# A minibinder against a tetratricopeptide repeat protein

The binder covers a mostly helical surface of a tetratricopeptide repeat protein from Actinomycetes, where nonpolar patches lie beside acidic and basic side chains. It has 84 residues and meets the target mainly through its second helix. All structures and binding effects here are computed, and none has been measured.

Target sequence: MQTWGIILATIQQALAGRNDSARAALEACWADTAPDDAAMRCVIAHYLADQQDSLEAEIAWDEQALEAFPSIPDDGLAVIGVPSAARFEPSLRLNLGDGYLRAGRIADARTQVDLARAVARELPPDGYGAMIRGGIERLGERISAS

Starting binder: MSEELKREVRIIEKALEDIEEKIRNGEVKDPASKAYATLVLADIKRRKRMVRRVAAEGGKTEEAEKAFEELRKSIREILEKVLS

Backbone model:
Amino acid sequence: MQTWGIILATIQQALAGRNDSARAALEACWADTAPDDAAMRCVIAHYLADQQDSLEAEIAWDEQALEAFPSIPDDGLAVIGVPSAARFEPSLRLNLGDGYLRAGRIADARTQVDLARAVARELPPDGYGAMIRGGIERLGERISAS
Amino acid sequence: MSEELKREVRIIEKALEDIEEKIRNGEVKDPASKAYATLVLADIKRRKRMVRRVAAEGGKTEEAEKAFEELRKSIREILEKVLS
Repeated sequence: MQTWGIILATIQQALAGRNDSARAALEACWADTAPDDAAMRCVIAHYLADQQDSLEAEIAWDEQALEAFPSIPDDGLAVIGVPSAARFEPSLRLNLGDGYLRAGRIADARTQVDLARAVARELPPDGYGAMIRGGIERLGERISAS
Repeated sequence: MSEELKREVRIIEKALEDIEEKIRNGEVKDPASKAYATLVLADIKRRKRMVRRVAAEGGKTEEAEKAFEELRKSIREILEKVLS
């Protein structure tokens, strides 16, 4: 049975940086998570993407996170301190857009930036929100310059 | 990357290590605050790597400095929130 406690402890392990151990632990979390638990799948995939050695795998996990996201109940992330699941979407779009740009998929990257901008108002009015909002705008600038 | 940008990265990395240690040592008592800090800290680290990559590829120095300022602000706010 997967729990948020295990997922969070595993993400905390991953804070040390990219490594095979953190990746394997997050993969185990994914395998132990019910396919219909959208909240847990989204969060695990989101952090698993950052543990990949290849851009293709990074993109694939970021796509999994966005695939799960629409099925998360609005309060489905409240237990982990995110009062509204909608607050999570801008960072998911930013990550995927960045991956697409690095892969040379300019049109796909622009689509994600446009979608991220459309939901940026969901971001909290704090340093985290500013960080993600700034990232979205800088990605948009890089796409326009490419 | 310029020596000034390298120094900024080291300052950010040290601040992140300090917050990580506080979480690991049980200094963040509220479970929801601990969960949130863990998630945001991981996101900050991903943003830091993205900014470093752009800066290393000859990216705009002004944009890198602005991005690092935003990272520092986010780190400071997490630290203040979880230790209050």

Each step changes the binder and is judged against the current lead, the best design so far.

## Around the middle of helix 2

Problem: Step 1 changes L to K at position 39. What is the verdict for binding?

Solution: Strongly unfavourable; predicted binding falls sharply. The binder's L39 nestles against target L8, Y47 and I80, and its backbone hydrogen-bonds to Y47. Lysine keeps no steady contact, and the binder moves. A charge probably suits this greasy patch poorly.

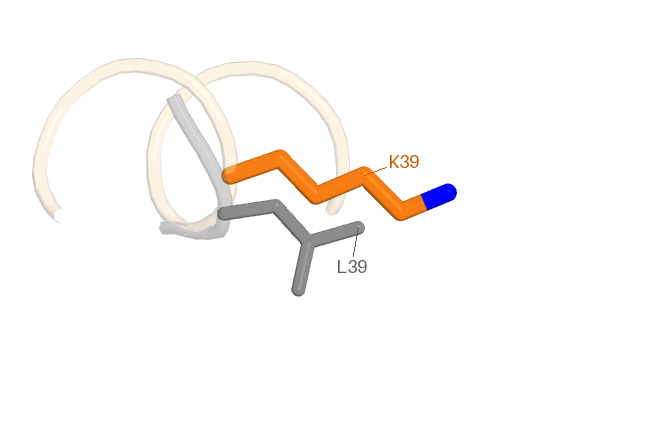
L to K at position 39, with the old binder overlaid on the new pose, the old side chain gray, the new one orange, and no target residue (blue in these close-ups) near enough to draw. Dashes in these pictures mark polar contacts in a single prediction; the text goes by what most predictions agree on, which may be fewer bonds.

Problem: Would step 2, R to Y at position 47 with A to V at position 67, hurt the binder's grip?

Solution: No, predicted binding holds steady. Tyrosine keeps the arginine's contacts with target L94 and M131 and adds G135, but loses the hydrogen bond to N95. In helix 3, valine touches target R138 as alanine does. Nonpolar contact may be what matters at position 47.

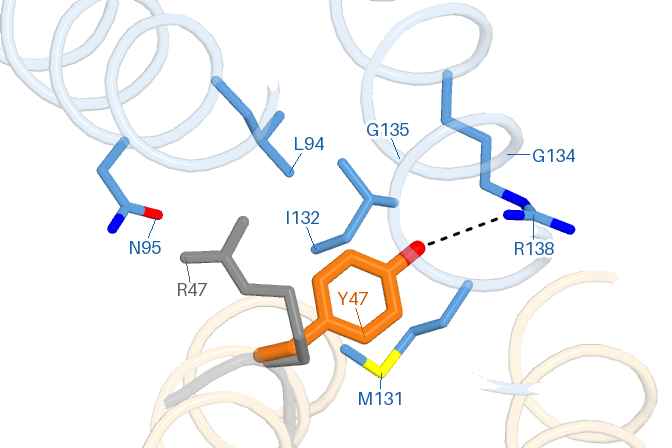
R to Y at position 47, with target L94, N95, M131 and G135.

Problem: Does step 3, A to F at position 42 with K to R at position 66, leave binding intact?

Solution: No, it impairs predicted binding. Alanine touches target Y47, while phenylalanine also reaches A14, L15 and D50. However, the binder's neighbouring D43 loses its hold on target Y47, so the ring may crowd the site. Position 66, in helix 3, loses only a faint contact with target R138. Neither change is tested alone.

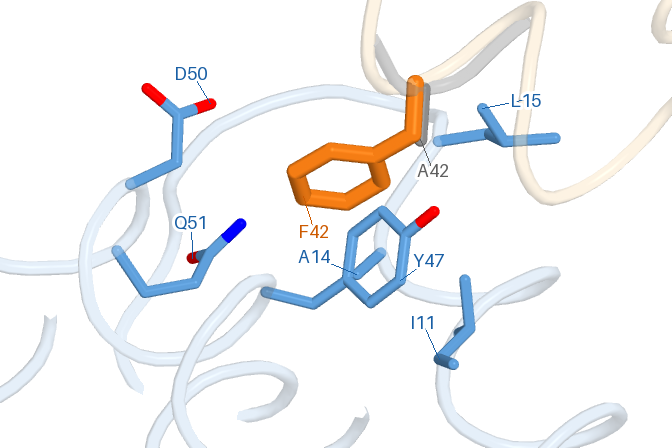
A to F at position 42, with target A14, L15, Y47 and D50.

Problem: How would you rate step 4, E to D at position 20 with L to I at position 39?

Solution: Neutral; predicted binding is flat. Isoleucine retains leucine's contacts with target L8, Y47 and I80, as befits a similarly sized nonpolar residue. In helix 1, the shorter aspartate only grazes target Q12 and L15, whereas glutamate rests against L15.

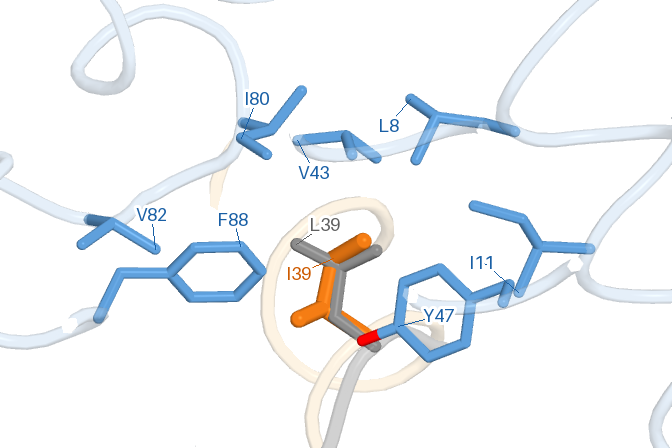
L to I at position 39, with target L8, Y47 and I80.

Problem: Would step 5, R to E at position 46, loosen the binder's hold?

Solution: Yes, it is predicted to weaken binding. The binder's R46 forms salt bridges with target D50, E58 and D62. Glutamate gives these up and puts a negative charge near D50 and E58, probably turning attraction into repulsion.

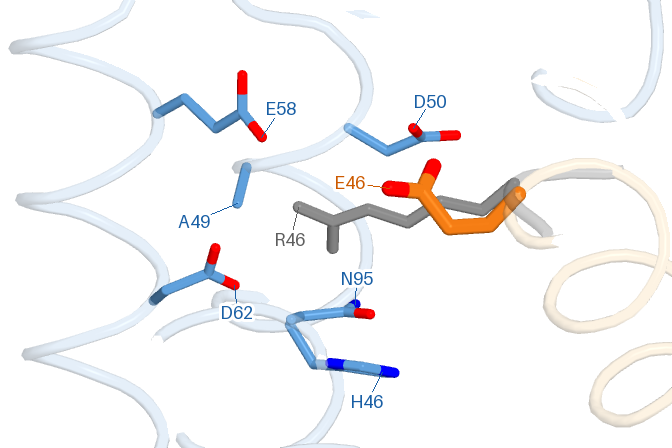
R to E at position 46, with target D50, E58 and D62.

## Helix 2 and the target's nonpolar patches

Problem: Does binding survive step 6, A to S at position 32 with T to I at position 38?

Solution: Yes, and it is predicted to improve, so both changes carry forward in the current lead. Serine, like alanine, only brushes target I80 and G81. Isoleucine keeps threonine's partners, target I11 and Q12, and its greasier side chain may suit I11 better. The binder's S74 also gains a hydrogen bond to the backbone of target Y128. Neither change can be credited alone.

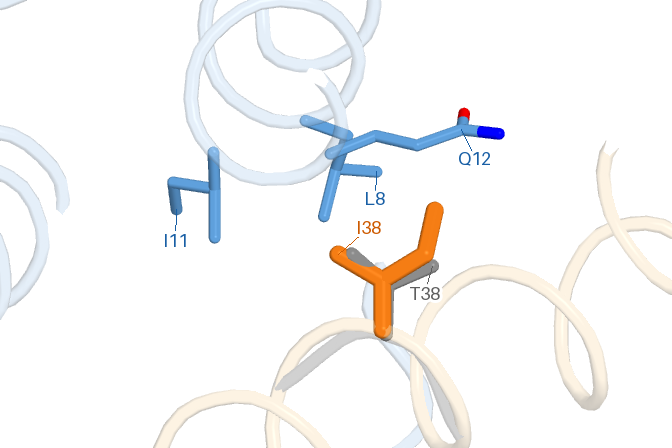
T to I at position 38, with target L8, I11 and Q12.

Problem: What verdict fits step 7, L to Y at position 39 with R to Y at position 46?

Solution: Unfavourable; predicted binding goes down. The binder repositions, and its Y39 trades target L8, Y47 and I80 for V82, F88 and Y128. Its Y46 loses the arginine's salt bridges and just grazes target N95. Either loss could be responsible.

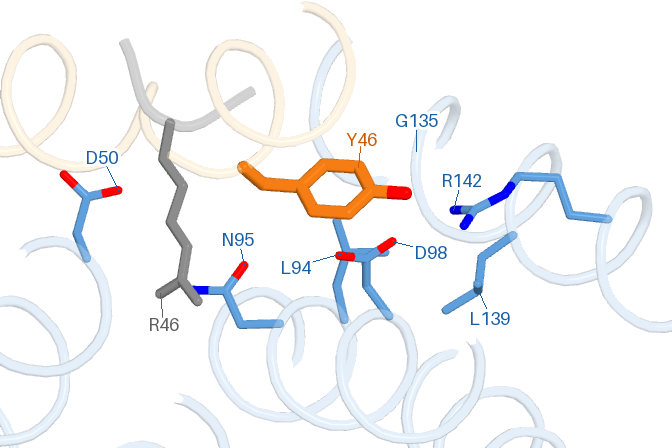
R to Y at position 46, with target D50, L94, N95 and D98.

Problem: Would step 8, I to K at position 44, hurt the grip?

Solution: Yes, predicted binding is far weaker. The binder's I44 lies against target M131, a good nonpolar match. With lysine, the model cannot place the binder reliably, so the new contacts are unknown. The cost of burying a charge is a plausible cause.

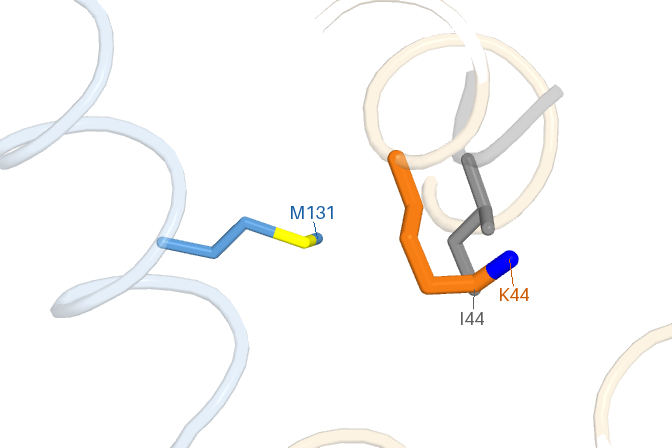
I to K at position 44, with target M131.

Problem: Does step 9, A to L at position 35, preserve binding?

Solution: No, predicted binding suffers. Leucine touches target L8 and I80 just as alanine does, but farther along the helix, binder D43 and K45 lose close contact with target Y47 and L15, respectively. The extra bulk may prop the helix away.

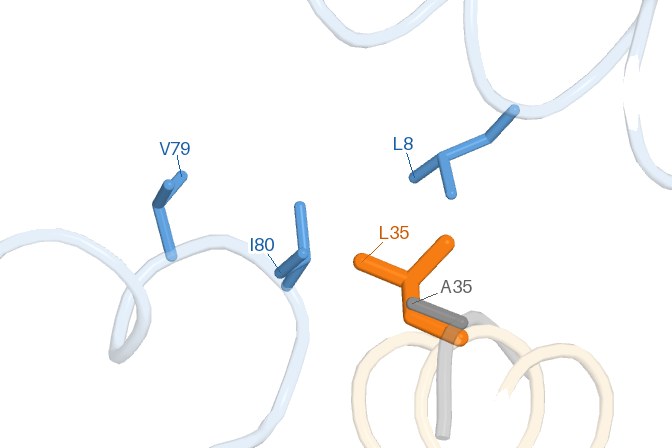
A to L at position 35, with target L8, V79 and I80.

## Helix 3 and the centre of the interface

Problem: What is your verdict on step 10, E to M at position 63?

Solution: Neutral; predicted binding stays level. This helix 3 glutamate touches target R138 but sits near the like-charged E141. Methionine removes that pairing and contacts target R138 and R142. Meanwhile, binder S74 loses its hydrogen bonds to the target backbone, perhaps offsetting any gain.

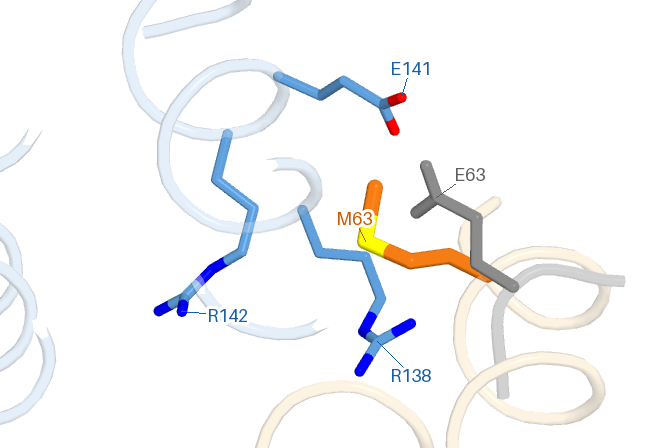
E to M at position 63, with target R138, E141 and R142.

Problem: Would step 11, A to D at position 42, cost the binder some grip?

Solution: Yes, predicted binding weakens. Aspartate still touches target Y47 but brings a negative charge near target D50. As with phenylalanine here, binder D43 loses its hold on Y47, suggesting that the site prefers something small and uncharged.

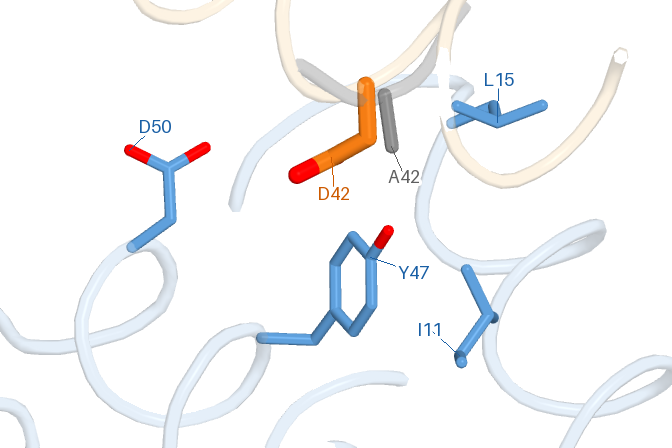
A to D at position 42, with target Y47 and D50.

Problem: Does step 12, A to G at position 35, leave binding intact?

Solution: No, it lowers predicted binding. Without alanine's methyl group, contact with target L8 and I80 becomes faint, although binder Y36 gains a backbone hydrogen bond to I80. Glycine also tends to destabilise helices. Given the leucine result, alanine seems well sized here.

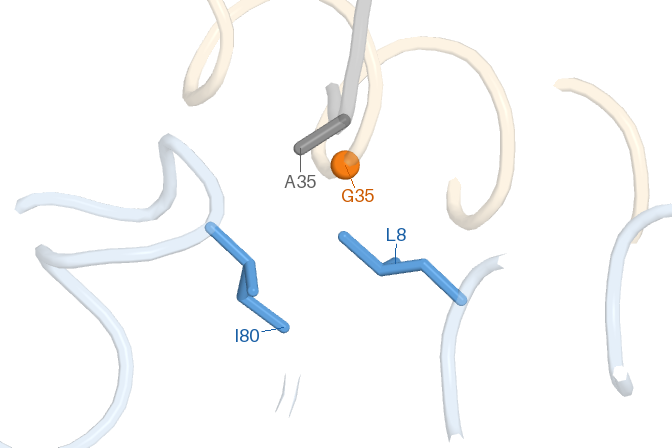
A to G at position 35, with target L8 and I80.

Problem: How does step 13 fare, with R to G at position 46 and R to Y at position 47?

Solution: Unfavourably; predicted binding drops. Glycine forfeits the salt bridges and only skims target D50. Tyrosine again meets target L94, M131 and G135, and now hydrogen-bonds to R138. Since it is tolerated in step 2, the loss of binder R46 is the likelier cause.

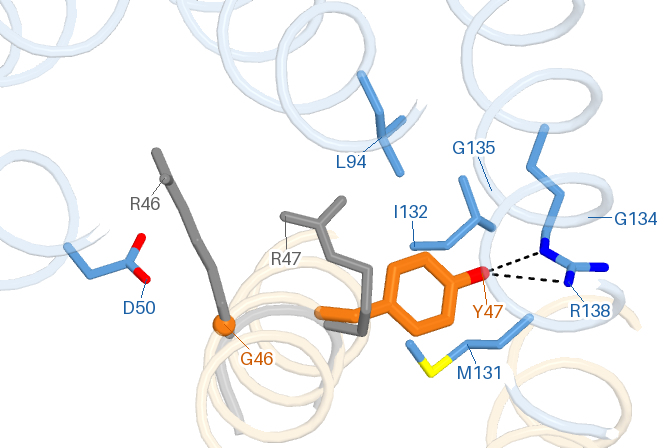
R to G at position 46 and R to Y at position 47, with target D50, L94, M131 and R138.

Problem: Would step 14, I to V at position 44 with R to I at position 47, weaken the hold?

Solution: No, binding is expected to hold steady. Valine maintains the contact with target M131. Isoleucine lies against target L94, M131 and I132 without the arginine's hydrogen bond to N95. Both positions apparently accept these nonpolar substitutes.

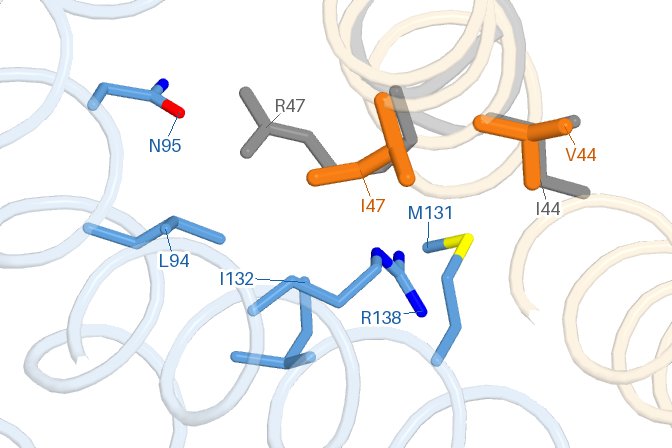
I to V at position 44 and R to I at position 47, with target L94, M131 and I132.

## Along the length of helix 2

Problem: Does step 15, V to D at position 54, keep binding intact?

Solution: Yes, and predicted binding improves, making this the current lead. Near the end of helix 2, valine merely touches target R142, while aspartate forms salt bridges with both R138 and R142. The binder also resettles: its E4 and E8 meet target R138 and its R7 pairs with target E141, while its E20 leaves target L15. Charge matching probably drives the gain.

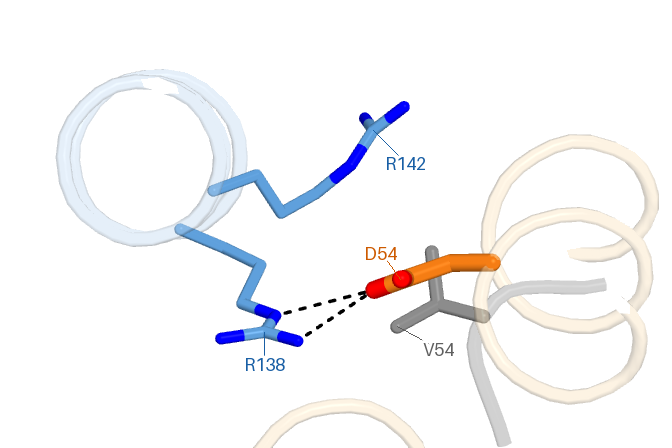
V to D at position 54, with target R138 and R142.

Problem: What verdict would you give step 16, I to Y at position 38 with I to K at position 44?

Solution: Strongly unfavourable; predicted binding plunges. Tyrosine hydrogen-bonds to target Q12 and touches L15 but gives up I11. Lysine stays beside target M131, and binder D43 loses its hydrogen bond to target Y47. Lysine alone is very damaging in step 8, so the tyrosine's own effect remains unclear.

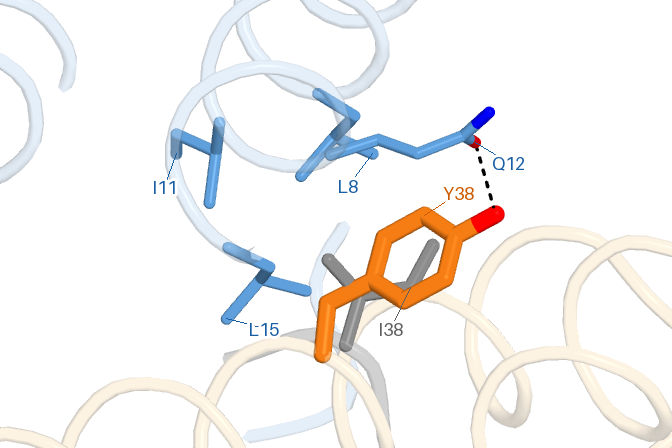
I to Y at position 38, with target L8, I11, Q12 and L15.

## What the target asks of a binder

The best design comes from step 15 and carries A to S at position 32, T to I at position 38 and V to D at position 54. It is predicted to bind far better than the start, with a confidently modelled interface.

Final binder: MSEELKREVRIIEKALEDIEEKIRNGEVKDPSSKAYAILVLADIKRRKRMVRRDAAEGGKTEEAEKAFEELRKSIREILEKVLS

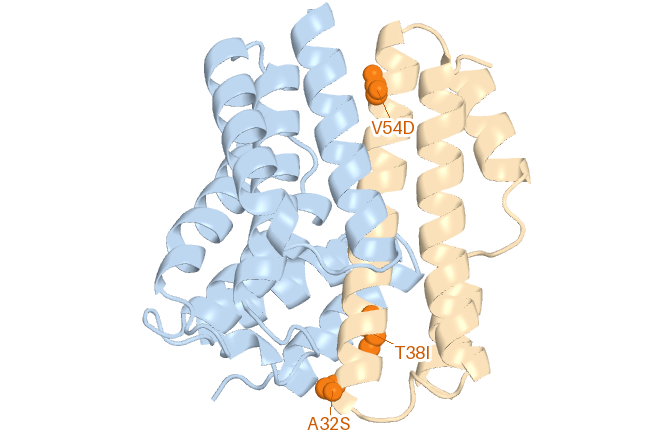
The final complex, with the target pale blue, the binder pale orange and the changed side chains at positions 32, 38 and 54 as orange spheres.

The predictions favor a helix 2 that matches each patch it crosses. Binder position 39 suits leucine or isoleucine against target L8, Y47 and I80, and position 44 suits isoleucine or valine against target M131. Isoleucine at 38, beside target I11, is favored together with serine at 32. Alanine does best among the residues tried at 35 and 42, while position 47 accepts arginine, tyrosine or isoleucine.

For charge, the predictions favor arginine at binder position 46, facing target D50, E58 and D62, and aspartate at 54, facing target R138 and R142. Binder D43 is never changed, but its hydrogen bond to target Y47 disappears in several designs with weaker predicted binding, so it seems worth preserving.

The predictions argue against lysine at binder positions 39 or 44, bulk at 35 or 42, glycine at 35, an acid at 42 and giving up the arginine at 46.